Scientist: Our antibody Fv covers a mostly helical surface of a DUF1476 domain-containing protein from the Rhizobium/Agrobacterium group, where leucines lie beside charged residues and a short loop.

The target is: MTIYDEREKMAEQQYVMQIEKAFRVRARRDRLLANWMATLLGRDIERCLEEIIETDFSRGEEGILKKLEHDIGVLGLSDAHDLIREKMHKYLADAVREVEASIGQ

The starting design is: VH: EVQLVQSGAEVKKPGSSVKVSCKASGGSIKNLVISWVRQAPGQGLEWMGGIIVFPGSANYAQKFQGRVTITADESTSTAYMELSSLRSEDTAVYYCARLLYGYPDDLDSWGQGTLVTVSS VL: NFMLTQPHSVSESPGKTVTISCTRSSGSIKNFLYYWYQQRPGSAPTTVIYRGNKRPSGVPDRFSGSIDSSSNSASLTISGLKTEDEADYYCQSVDLSLDIDVFGGGTKLTVL

Backbone model:
């Protein structure tokens, strides 16, 4: 194994770690959203998570926003769109912090 | 049907800390928000903070930021509130409460209250 | 951030109707959740109204809640007032954006 082979292997490991981090962040964010919605609406957390993950996979960020706006509609708030966007942003930031903390352990 | 049972009364000296427990029974605590509310003698209710039990995300009233720590242990269905640097003005009854934000939930629960007396 | 202002006391005769106001200092009343609690001396509070106008199971329908955008306030109305309604009443608002709660100062209801 040459010095060049070792450098290439290190670069590949860094790339895989970045991809893995991104998936872990997205999964953690979705769980934080599910916990919030389930607590707020008195629903089962795991069912909320399954619905959010399915929506995230099929329609991405815009899909999650529309789903959560619909689900929270039972509360009758006039600015649910802005609330949901704020929470999605907040929980993404929280997820980044939590995943980075677990990686640096 | 969730019932909240708090730890017993405490007498504390100024400058010390107190940690009050709030144990839920009769149901799952996993999806609950547990709030901590205090009431000084002859005074109104004052929200101190709350926690979403899972994953343990806590928020605090600005007045108590830096002095209060709220935690939860899902495995024992118990929430905790710790208040540090106690002063005589912290003498109060401390309540934990399952305050219902969602629909439909037809049972709201308050703990029985824990009297904390701060005196020298 | 914001305060909830209630009258310190109200009084009314049995059988009559009383309204207790809860005025929000900032932010539109419609953008937040509101709750009302009854507290008798020596007892923990109990919920009489949740999410602005809904009653928990076991709360009489003579208790009602409403909001008014023009005065930026929530109100608790008790009709057919009974002596057992004599208690302290607290409004509460939940800010779902900041994840904080605020209680009003409380209103002592006297039934004469």
């Amino acid at each position: 194994m040459t010095i060049y082979d070792e450098r290439e292997k290190m670069a590949e490991q860094q790339y895989v770690m970045q991809i893995e981090k991104a998936f872990r962040v997205r999964a953690r964010r979705d769980r934080l959203l599910a916990n919030w919605m389930a607590t707020l609406l008195g629903r089962d957390i795991e069912r909320c998570l399954e619905e959010i993950i399915e929506t995230d996979f099929s329609r991405g960020e815009e899909g999650i926003l529309k789903k959560l706006e619909h689900d929270i509609g039972v509360l009758g708030l006039s600015d649910a769109h802005d609330l949901i966007r704020e929470k999605m942003h907040k929980y993404l930031a929280d997820a980044v912090r939590e995943v980075e903390a677990s990686i640096g352990q | 049907e969730v019932q909240l049972v708090q730890s017993g009364a405490e007498v504390k000296k100024p400058g010390s800390s107190v940690k009050v427990s709030c144990k839920a029974s009769g149901g799952s605590i996993k999806n609950l928000v547990i709030s901590w509310v205090r009431q000084a003698p002859g005074q109104g209710l004052e929200w101190m903070g709350g926690i979403i039990v899972f994953p343990g995300s806590a928020n605090y009233a600005q007045k108590f930021q830096g002095r209060v720590t709220i935690t939860a242990d899902e495995s024992t269905s118990t929430a905790y509130m710790e208040l540090s640097s106690l002063r005589s003005e912290d003498t109060a009854v401390y309540y934990c409460a399952r305050l219902l934000y969602g629909y439909p939930d037809d049972l709201d629960s308050w703990g029985q209250g824990t009297l904390v007396t701060v005196s020298s | 951030n914001f305060m909830l202002t209630q009258p310190h006391s109200v009084s009314e005769s049995p059988g009559k109707t009383v309204t207790i106001s809860c005025t929000r200092s900032s932010g539109s009343i419609k953008n937040f959740l509101y709750y009302w609690y009854q507290q008798r001396p020596g007892s923990a509070p109990t919920t009489v109204i949740y999410r602005g106008n809904k009653r928990p199971s076991g709360v009489p329908d003579r208790f009602s809640g409403s909001i008014d955008s023009s005065s930026n306030s929530a109100s608790l109305t008790i009709s057919g007032l009974k002596t057992e309604d004599e208690a302290d009443y607290y409004c509460q608002s939940v800010d779902l954006s900041l994840d904080i709660d605020v209680f009003g100062g409380g209103t002592k209801l006297t039934v004469l």

How do they meet?

Colleague: Numbering sequentially along each chain, the heavy-chain loops lie against target Asn35, Thr39, Leu40 and Ile45. The light-chain loops reach target Leu40 and the stretch from Leu75 to Lys87. All structures and binding outcomes here are computed predictions, not measurements.

Scientist: Say we engineer light-chain Phe32Tyr + Leu96Val. Gain, loss or no real change?

Colleague: A predicted loss. In CDR-L3, Leu96 rests against target Leu40 and Leu83, and its backbone hydrogen-bonds to target Lys87. Phe32 in CDR-L1 only grazes target Leu77. The variant has no reliable pose, and neither swap can be blamed alone. The starting design remains our reference, the best so far.

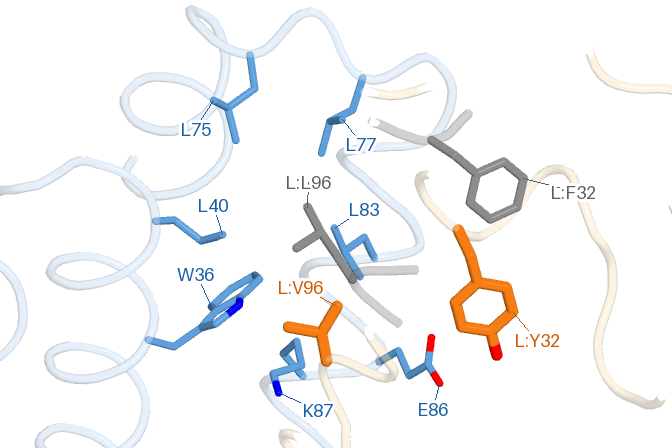
Light-chain Phe32Tyr + Leu96Val, with old side chains gray, new ones orange, and target residues including Leu40, Leu77 and Leu83 blue. Only one of the repeated predictions is pictured each time, with dashes for its possible hydrogen bonds; the discussion ignores those that don't recur across predictions.

Scientist: Is light-chain Leu33Tyr expected to enhance or reduce affinity?

Colleague: It is expected to reduce it. This CDR-L1 leucine sits against target Leu77. A larger, more polar ring may fit poorly there, though the variant's placement is uncertain.

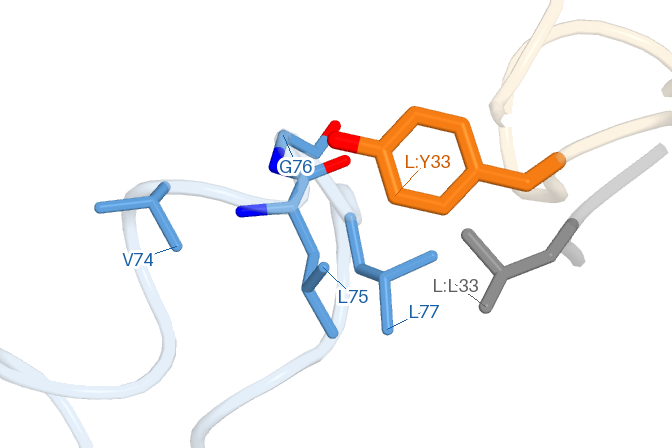
Light-chain Leu33Tyr, overlaid on the earlier pose, near target Leu75 and Leu77.

Scientist: Would heavy-chain Tyr101Phe + light-chain Ser97Arg be a gain or a loss?

Colleague: A predicted gain, and both enter the reference. In CDR-H3, Tyr101 skims target Leu40 and Leu75, whereas phenylalanine, lacking the hydroxyl, settles against Thr39 and Leu40. In CDR-L3, serine's hydrogen bond to target Glu86 gives way to arginine's salt bridges with Asp79 and Glu86, plus packing against Leu83 and Glu86. Light-chain Asn31 also gains a hydrogen bond to the target Asp79 backbone. Either swap could be responsible.

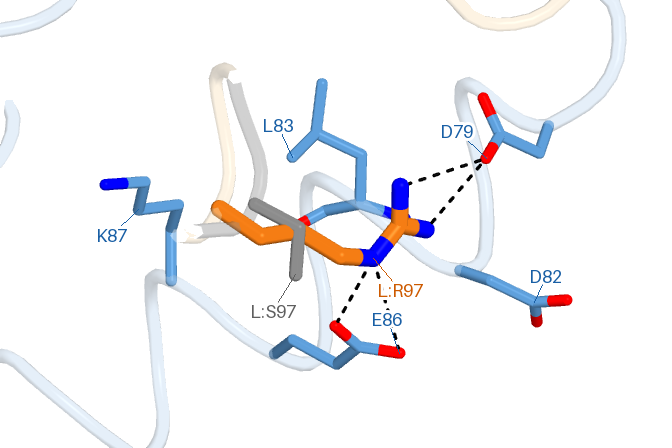
Light-chain Ser97Arg with target Asp79, Leu83 and Glu86.

Scientist: Does heavy-chain Phe101Thr + light-chain Leu96Phe make the binder stick better?

Colleague: No, predicted binding is far worse. Both original residues touch target Leu40. Shrinking one and enlarging the other may spoil that fit, but there is no trustworthy pose, and this round cannot separate them.

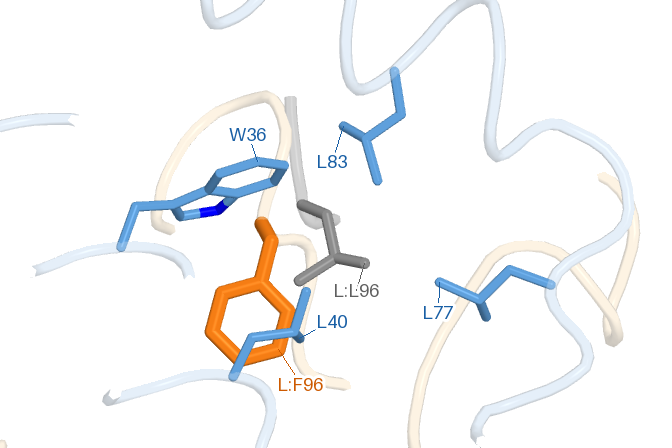
Light-chain Leu96Phe with target Trp36, Leu40 and Leu83.

Scientist: What is the predicted effect of light-chain Leu33Asp?

Colleague: Decline, and a steep one. The leucine now lies against target Leu75 and Leu77, and the aspartate variant cannot be placed reliably. With tyrosine also losing, I infer that this greasy patch prefers a modest nonpolar side chain.

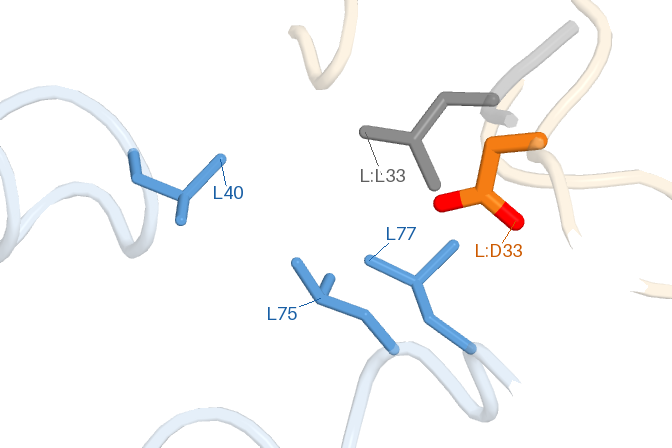
Light-chain Leu33Asp, overlaid on the earlier pose, near target Leu75 and Leu77.

Scientist: Does heavy-chain Phe54Leu do anything to binding?

Colleague: Yes, it is predicted to strengthen it, so the reference takes this swap. In CDR-H2, phenylalanine leans on target Asn35, while leucine meets Ile45, a better hydrophobic match. Heavy-chain Phe101 also picks up target Trp36, so the benefit may extend beyond the swapped residue.

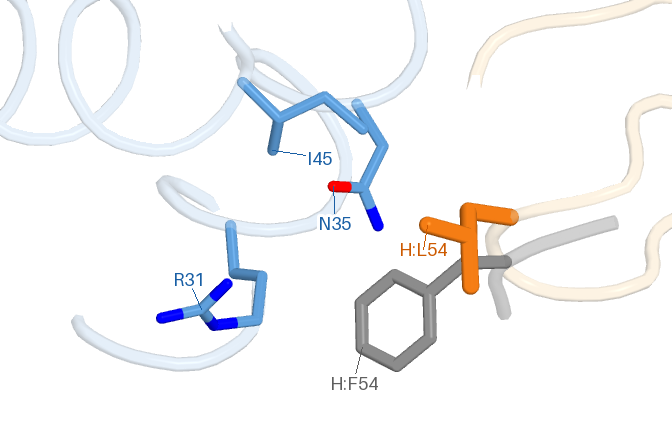
Heavy-chain Phe54Leu with target Asn35 and Ile45.

Scientist: Suppose we introduce heavy-chain Phe101Val. Gain, loss or no change?

Colleague: A predicted loss. The ring spans target Trp36, Thr39 and Leu40, while valine keeps only Leu40, probably because it is too short. Light-chain Arg51 also loses a hydrogen bond to the target Leu40 backbone.

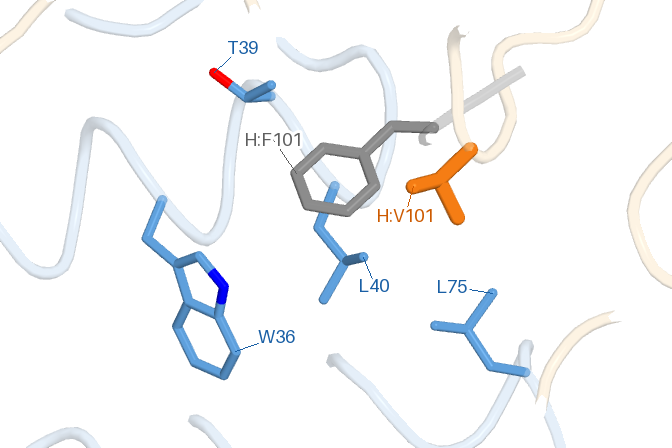
Heavy-chain Phe101Val with target Trp36, Thr39 and Leu40.

Scientist: Should light-chain Phe32Leu raise or lower affinity?

Colleague: It is expected to lower it. Both side chains merely brush target Leu77, so their own contacts don't explain this. Elsewhere, heavy-chain Phe101 loses target Trp36, light-chain Leu96 loses target Leu40, and light-chain Lys30 loses its backbone hydrogen bond with target Ser78. The ring may brace the surrounding loops.

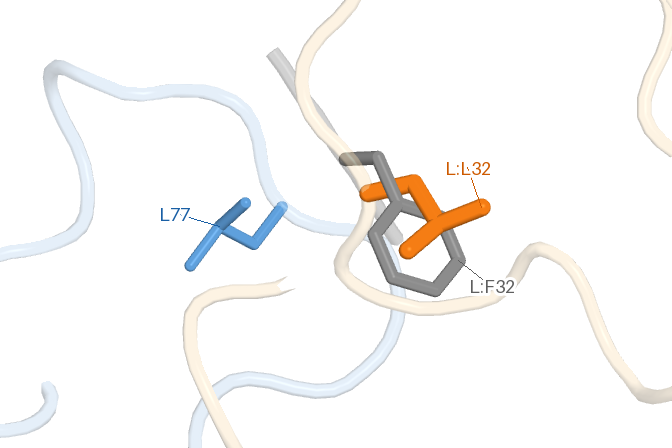
Light-chain Phe32Leu beside target Leu77.

Scientist: Would light-chain Lys30His be a gain or a loss?

Colleague: Neither, by prediction, so lysine stays. Both residues hydrogen-bond to target Ser78 backbone to backbone, which plausibly leaves the side chain free to vary.

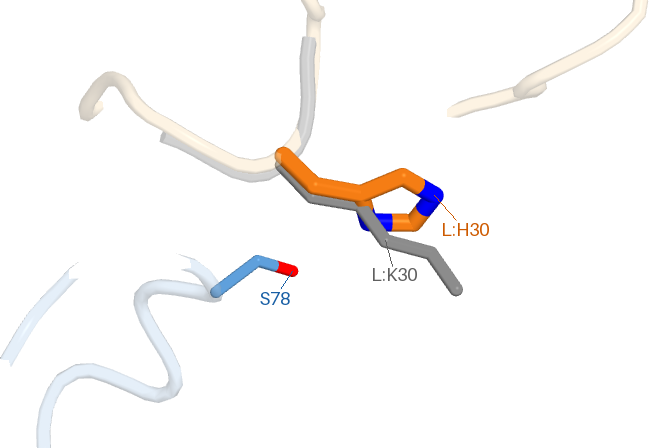
Light-chain Lys30His beside target Ser78.

Scientist: Does light-chain Asn31Ser tighten the binder's hold?

Colleague: No, modelled binding stays roughly where it is. This CDR-L1 asparagine nestles against target Asp79 and hydrogen-bonds to its backbone. Serine also bonds to that aspartate, which seems sufficient. The reference keeps asparagine.

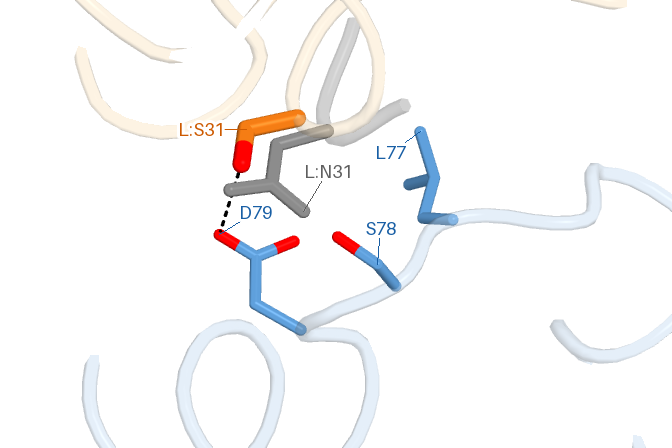
Light-chain Asn31Ser with target Ser78 and Asp79.

Scientist: How would you sum up light-chain Asn31Phe?

Colleague: A large predicted decline. Phenylalanine's side chain cannot replace asparagine's hydrogen bond to target Asp79 and may crowd the loop, though no dependable pose shows this.

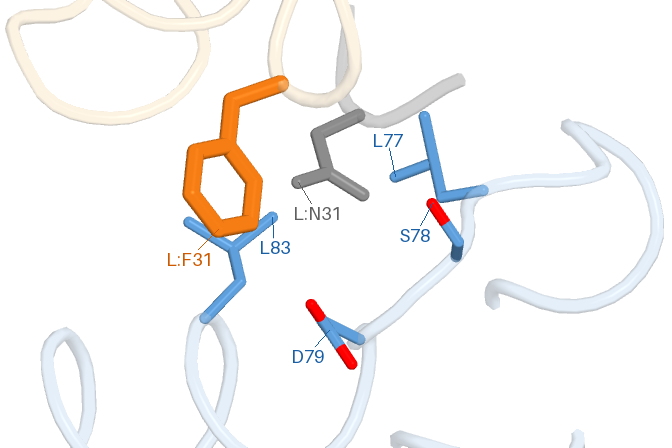
Light-chain Asn31Phe with target Leu77, Ser78 and Asp79.

Scientist: Does light-chain Asp99Asn affect binding at all?

Colleague: Yes, it greatly weakens predicted binding. This CDR-L3 aspartate forms a salt bridge with target Lys87. The variant's pose is unresolved, but asparagine has nearly the same shape, which points to the missing charge.

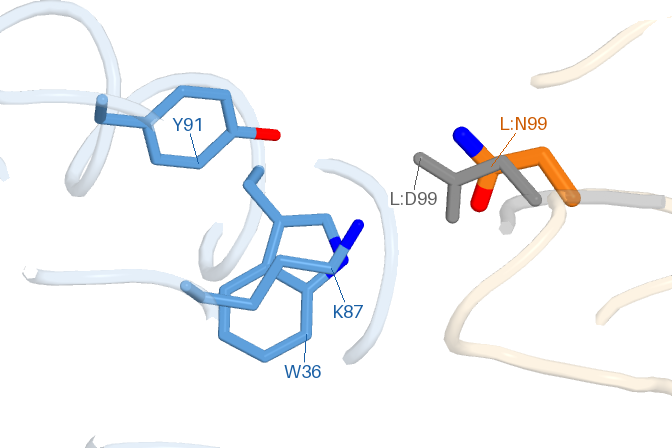
Light-chain Asp99Asn with target Trp36, Lys87 and Tyr91.

Scientist: Say we put in light-chain Asn31Tyr. Gain, loss or no real change?

Colleague: A large predicted loss, with no convincing placement. Tyrosine can hydrogen-bond, yet fares like phenylalanine, while serine is tolerated. That suggests bulk is the problem where asparagine meets target Asp79.

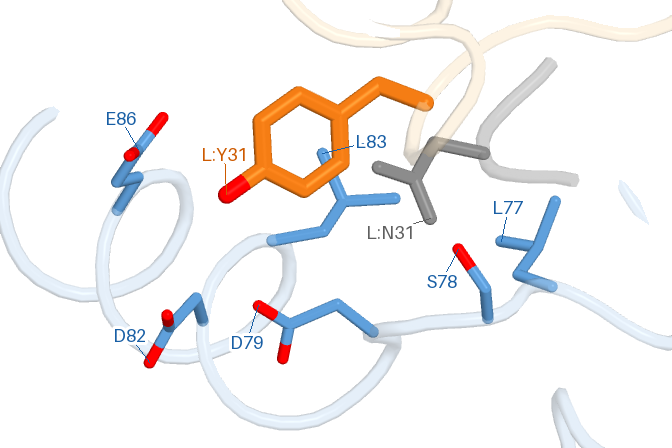
Light-chain Asn31Tyr with target Ser78, Asp79 and Leu83.

Scientist: Is heavy-chain Phe101Asn expected to enhance or reduce affinity?

Colleague: The expectation is reduced affinity. Packing across target Trp36, Thr39 and Leu40 dwindles to a glancing contact with Leu40. As with valine, a smaller side chain seems unable to cover this largely nonpolar surface.

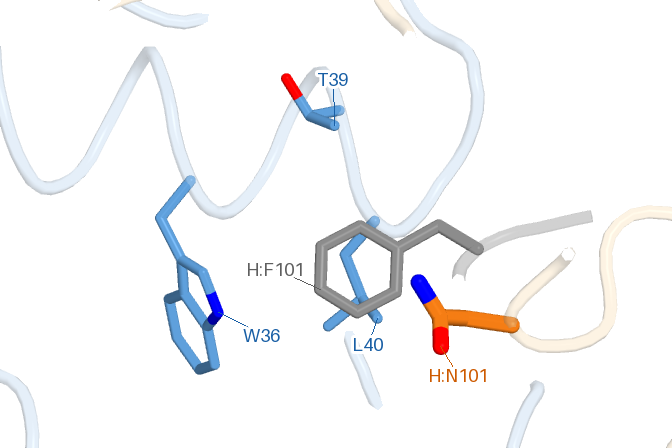
Heavy-chain Phe101Asn with target Trp36, Thr39 and Leu40.

Scientist: Is heavy-chain Tyr103Leu a gain or a loss?

Colleague: Neither is predicted, and tyrosine stays. This CDR-H3 residue hardly reaches target Leu41 and Gly42, and leucine just grazes Leu41, so little packing seems at stake. Light-chain Arg51 loses its bond to the target Leu40 backbone without evident cost.

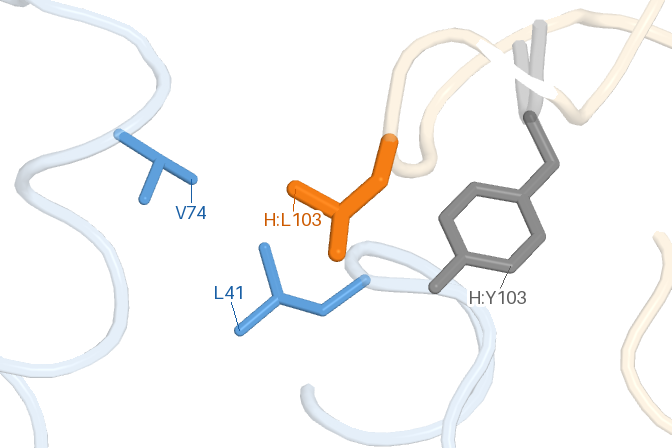
Heavy-chain Tyr103Leu near target Leu41 and Val74, with the old binder overlaid on the new pose.

Scientist: Does light-chain Leu96Phe + Asp99Gln make the binder stick better?

Colleague: No, computed binding is much worse, and no credible pose emerges. Phenylalanine may crowd leucine's place against target Leu40 and Leu83, while glutamine lacks aspartate's charge for target Lys87. The earlier asparagine round suggests that losing the charge could be enough by itself.

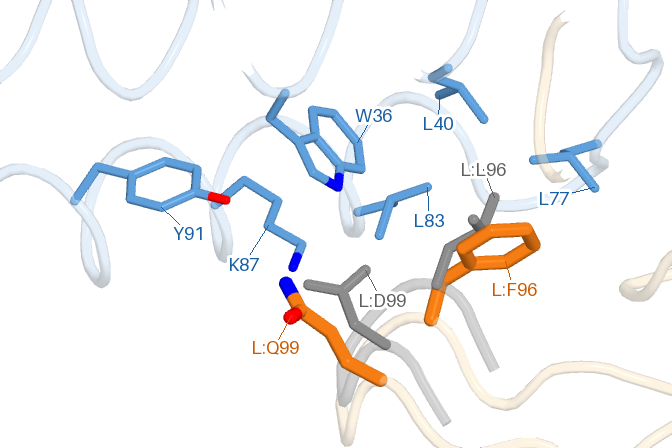
Light-chain Leu96Phe + Asp99Gln, overlaid on the earlier pose, near target Leu40, Leu83 and Lys87.

Scientist: What is predicted for heavy-chain Ile52Glu?

Colleague: Improvement, and it joins the reference. This CDR-H2 isoleucine has only marginal contact with target Trp36 and Thr39. Glutamate forms a salt bridge with target Lys90, and both hydrogen-bonds to and rests against Tyr91, so it probably helps by reaching new polar partners. Heavy-chain Ser57 also bonds to target Lys90, and heavy-chain Leu54 gains target Leu32 and Asn35. In exchange, heavy-chain Phe101 gives up target Trp36, and light-chain Arg97 loses packing against target Glu86 while keeping the salt bridge.

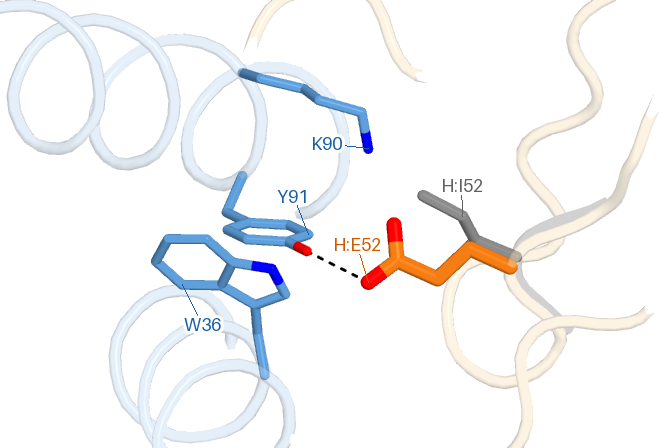
Heavy-chain Ile52Glu near target Trp36, Lys90 and Tyr91, with the old binder overlaid on the new pose.

Scientist: Which design comes out best overall?

Colleague: The one carrying heavy-chain Ile52Glu + Phe54Leu + Tyr101Phe and light-chain Ser97Arg. It is predicted to bind far better than the start, with a confidently modelled interface.

Its sequence is: VH: EVQLVQSGAEVKKPGSSVKVSCKASGGSIKNLVISWVRQAPGQGLEWMGGIEVLPGSANYAQKFQGRVTITADESTSTAYMELSSLRSEDTAVYYCARLLFGYPDDLDSWGQGTLVTVSS VL: NFMLTQPHSVSESPGKTVTISCTRSSGSIKNFLYYWYQQRPGSAPTTVIYRGNKRPSGVPDRFSGSIDSSSNSASLTISGLKTEDEADYYCQSVDLRLDIDVFGGGTKLTVL

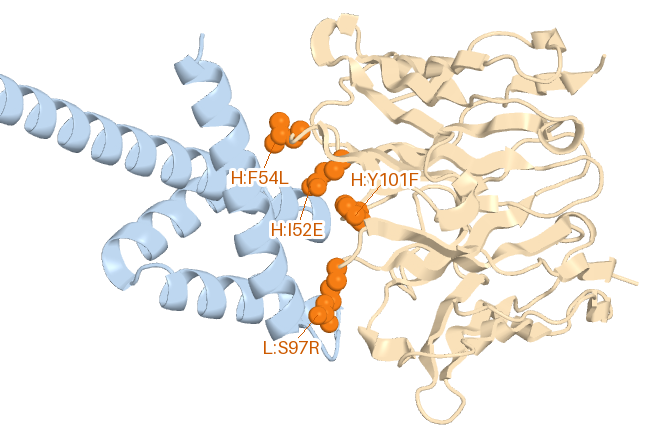
The whole final complex, with the target pale blue, the binder pale orange and side chains that differ from the start as orange spheres.

Scientist: So what does this target want from a binder?

Colleague: The predictions favor a nonpolar center around target Leu40, covered by heavy-chain Phe101 and light-chain Leu96, with a backbone hydrogen bond from heavy-chain Gly102. The case for that leucine rests on contacts and paired swaps only. They also favor leucine at heavy-chain 54 and light-chain 33, phenylalanine at light-chain 32, and a small polar residue at light-chain 31.

Around that center, they favor complementary charges: heavy-chain Glu52 for target Lys90, light-chain Asp99 for target Lys87, and probably light-chain Arg97 for target Asp79 and Glu86. Light-chain 30 and heavy-chain 103 each tolerate the one alternative tried. The predictions argue against shrinking heavy-chain 101, putting a ring at light-chain 31, placing tyrosine or aspartate at light-chain 33, and neutralizing light-chain 99.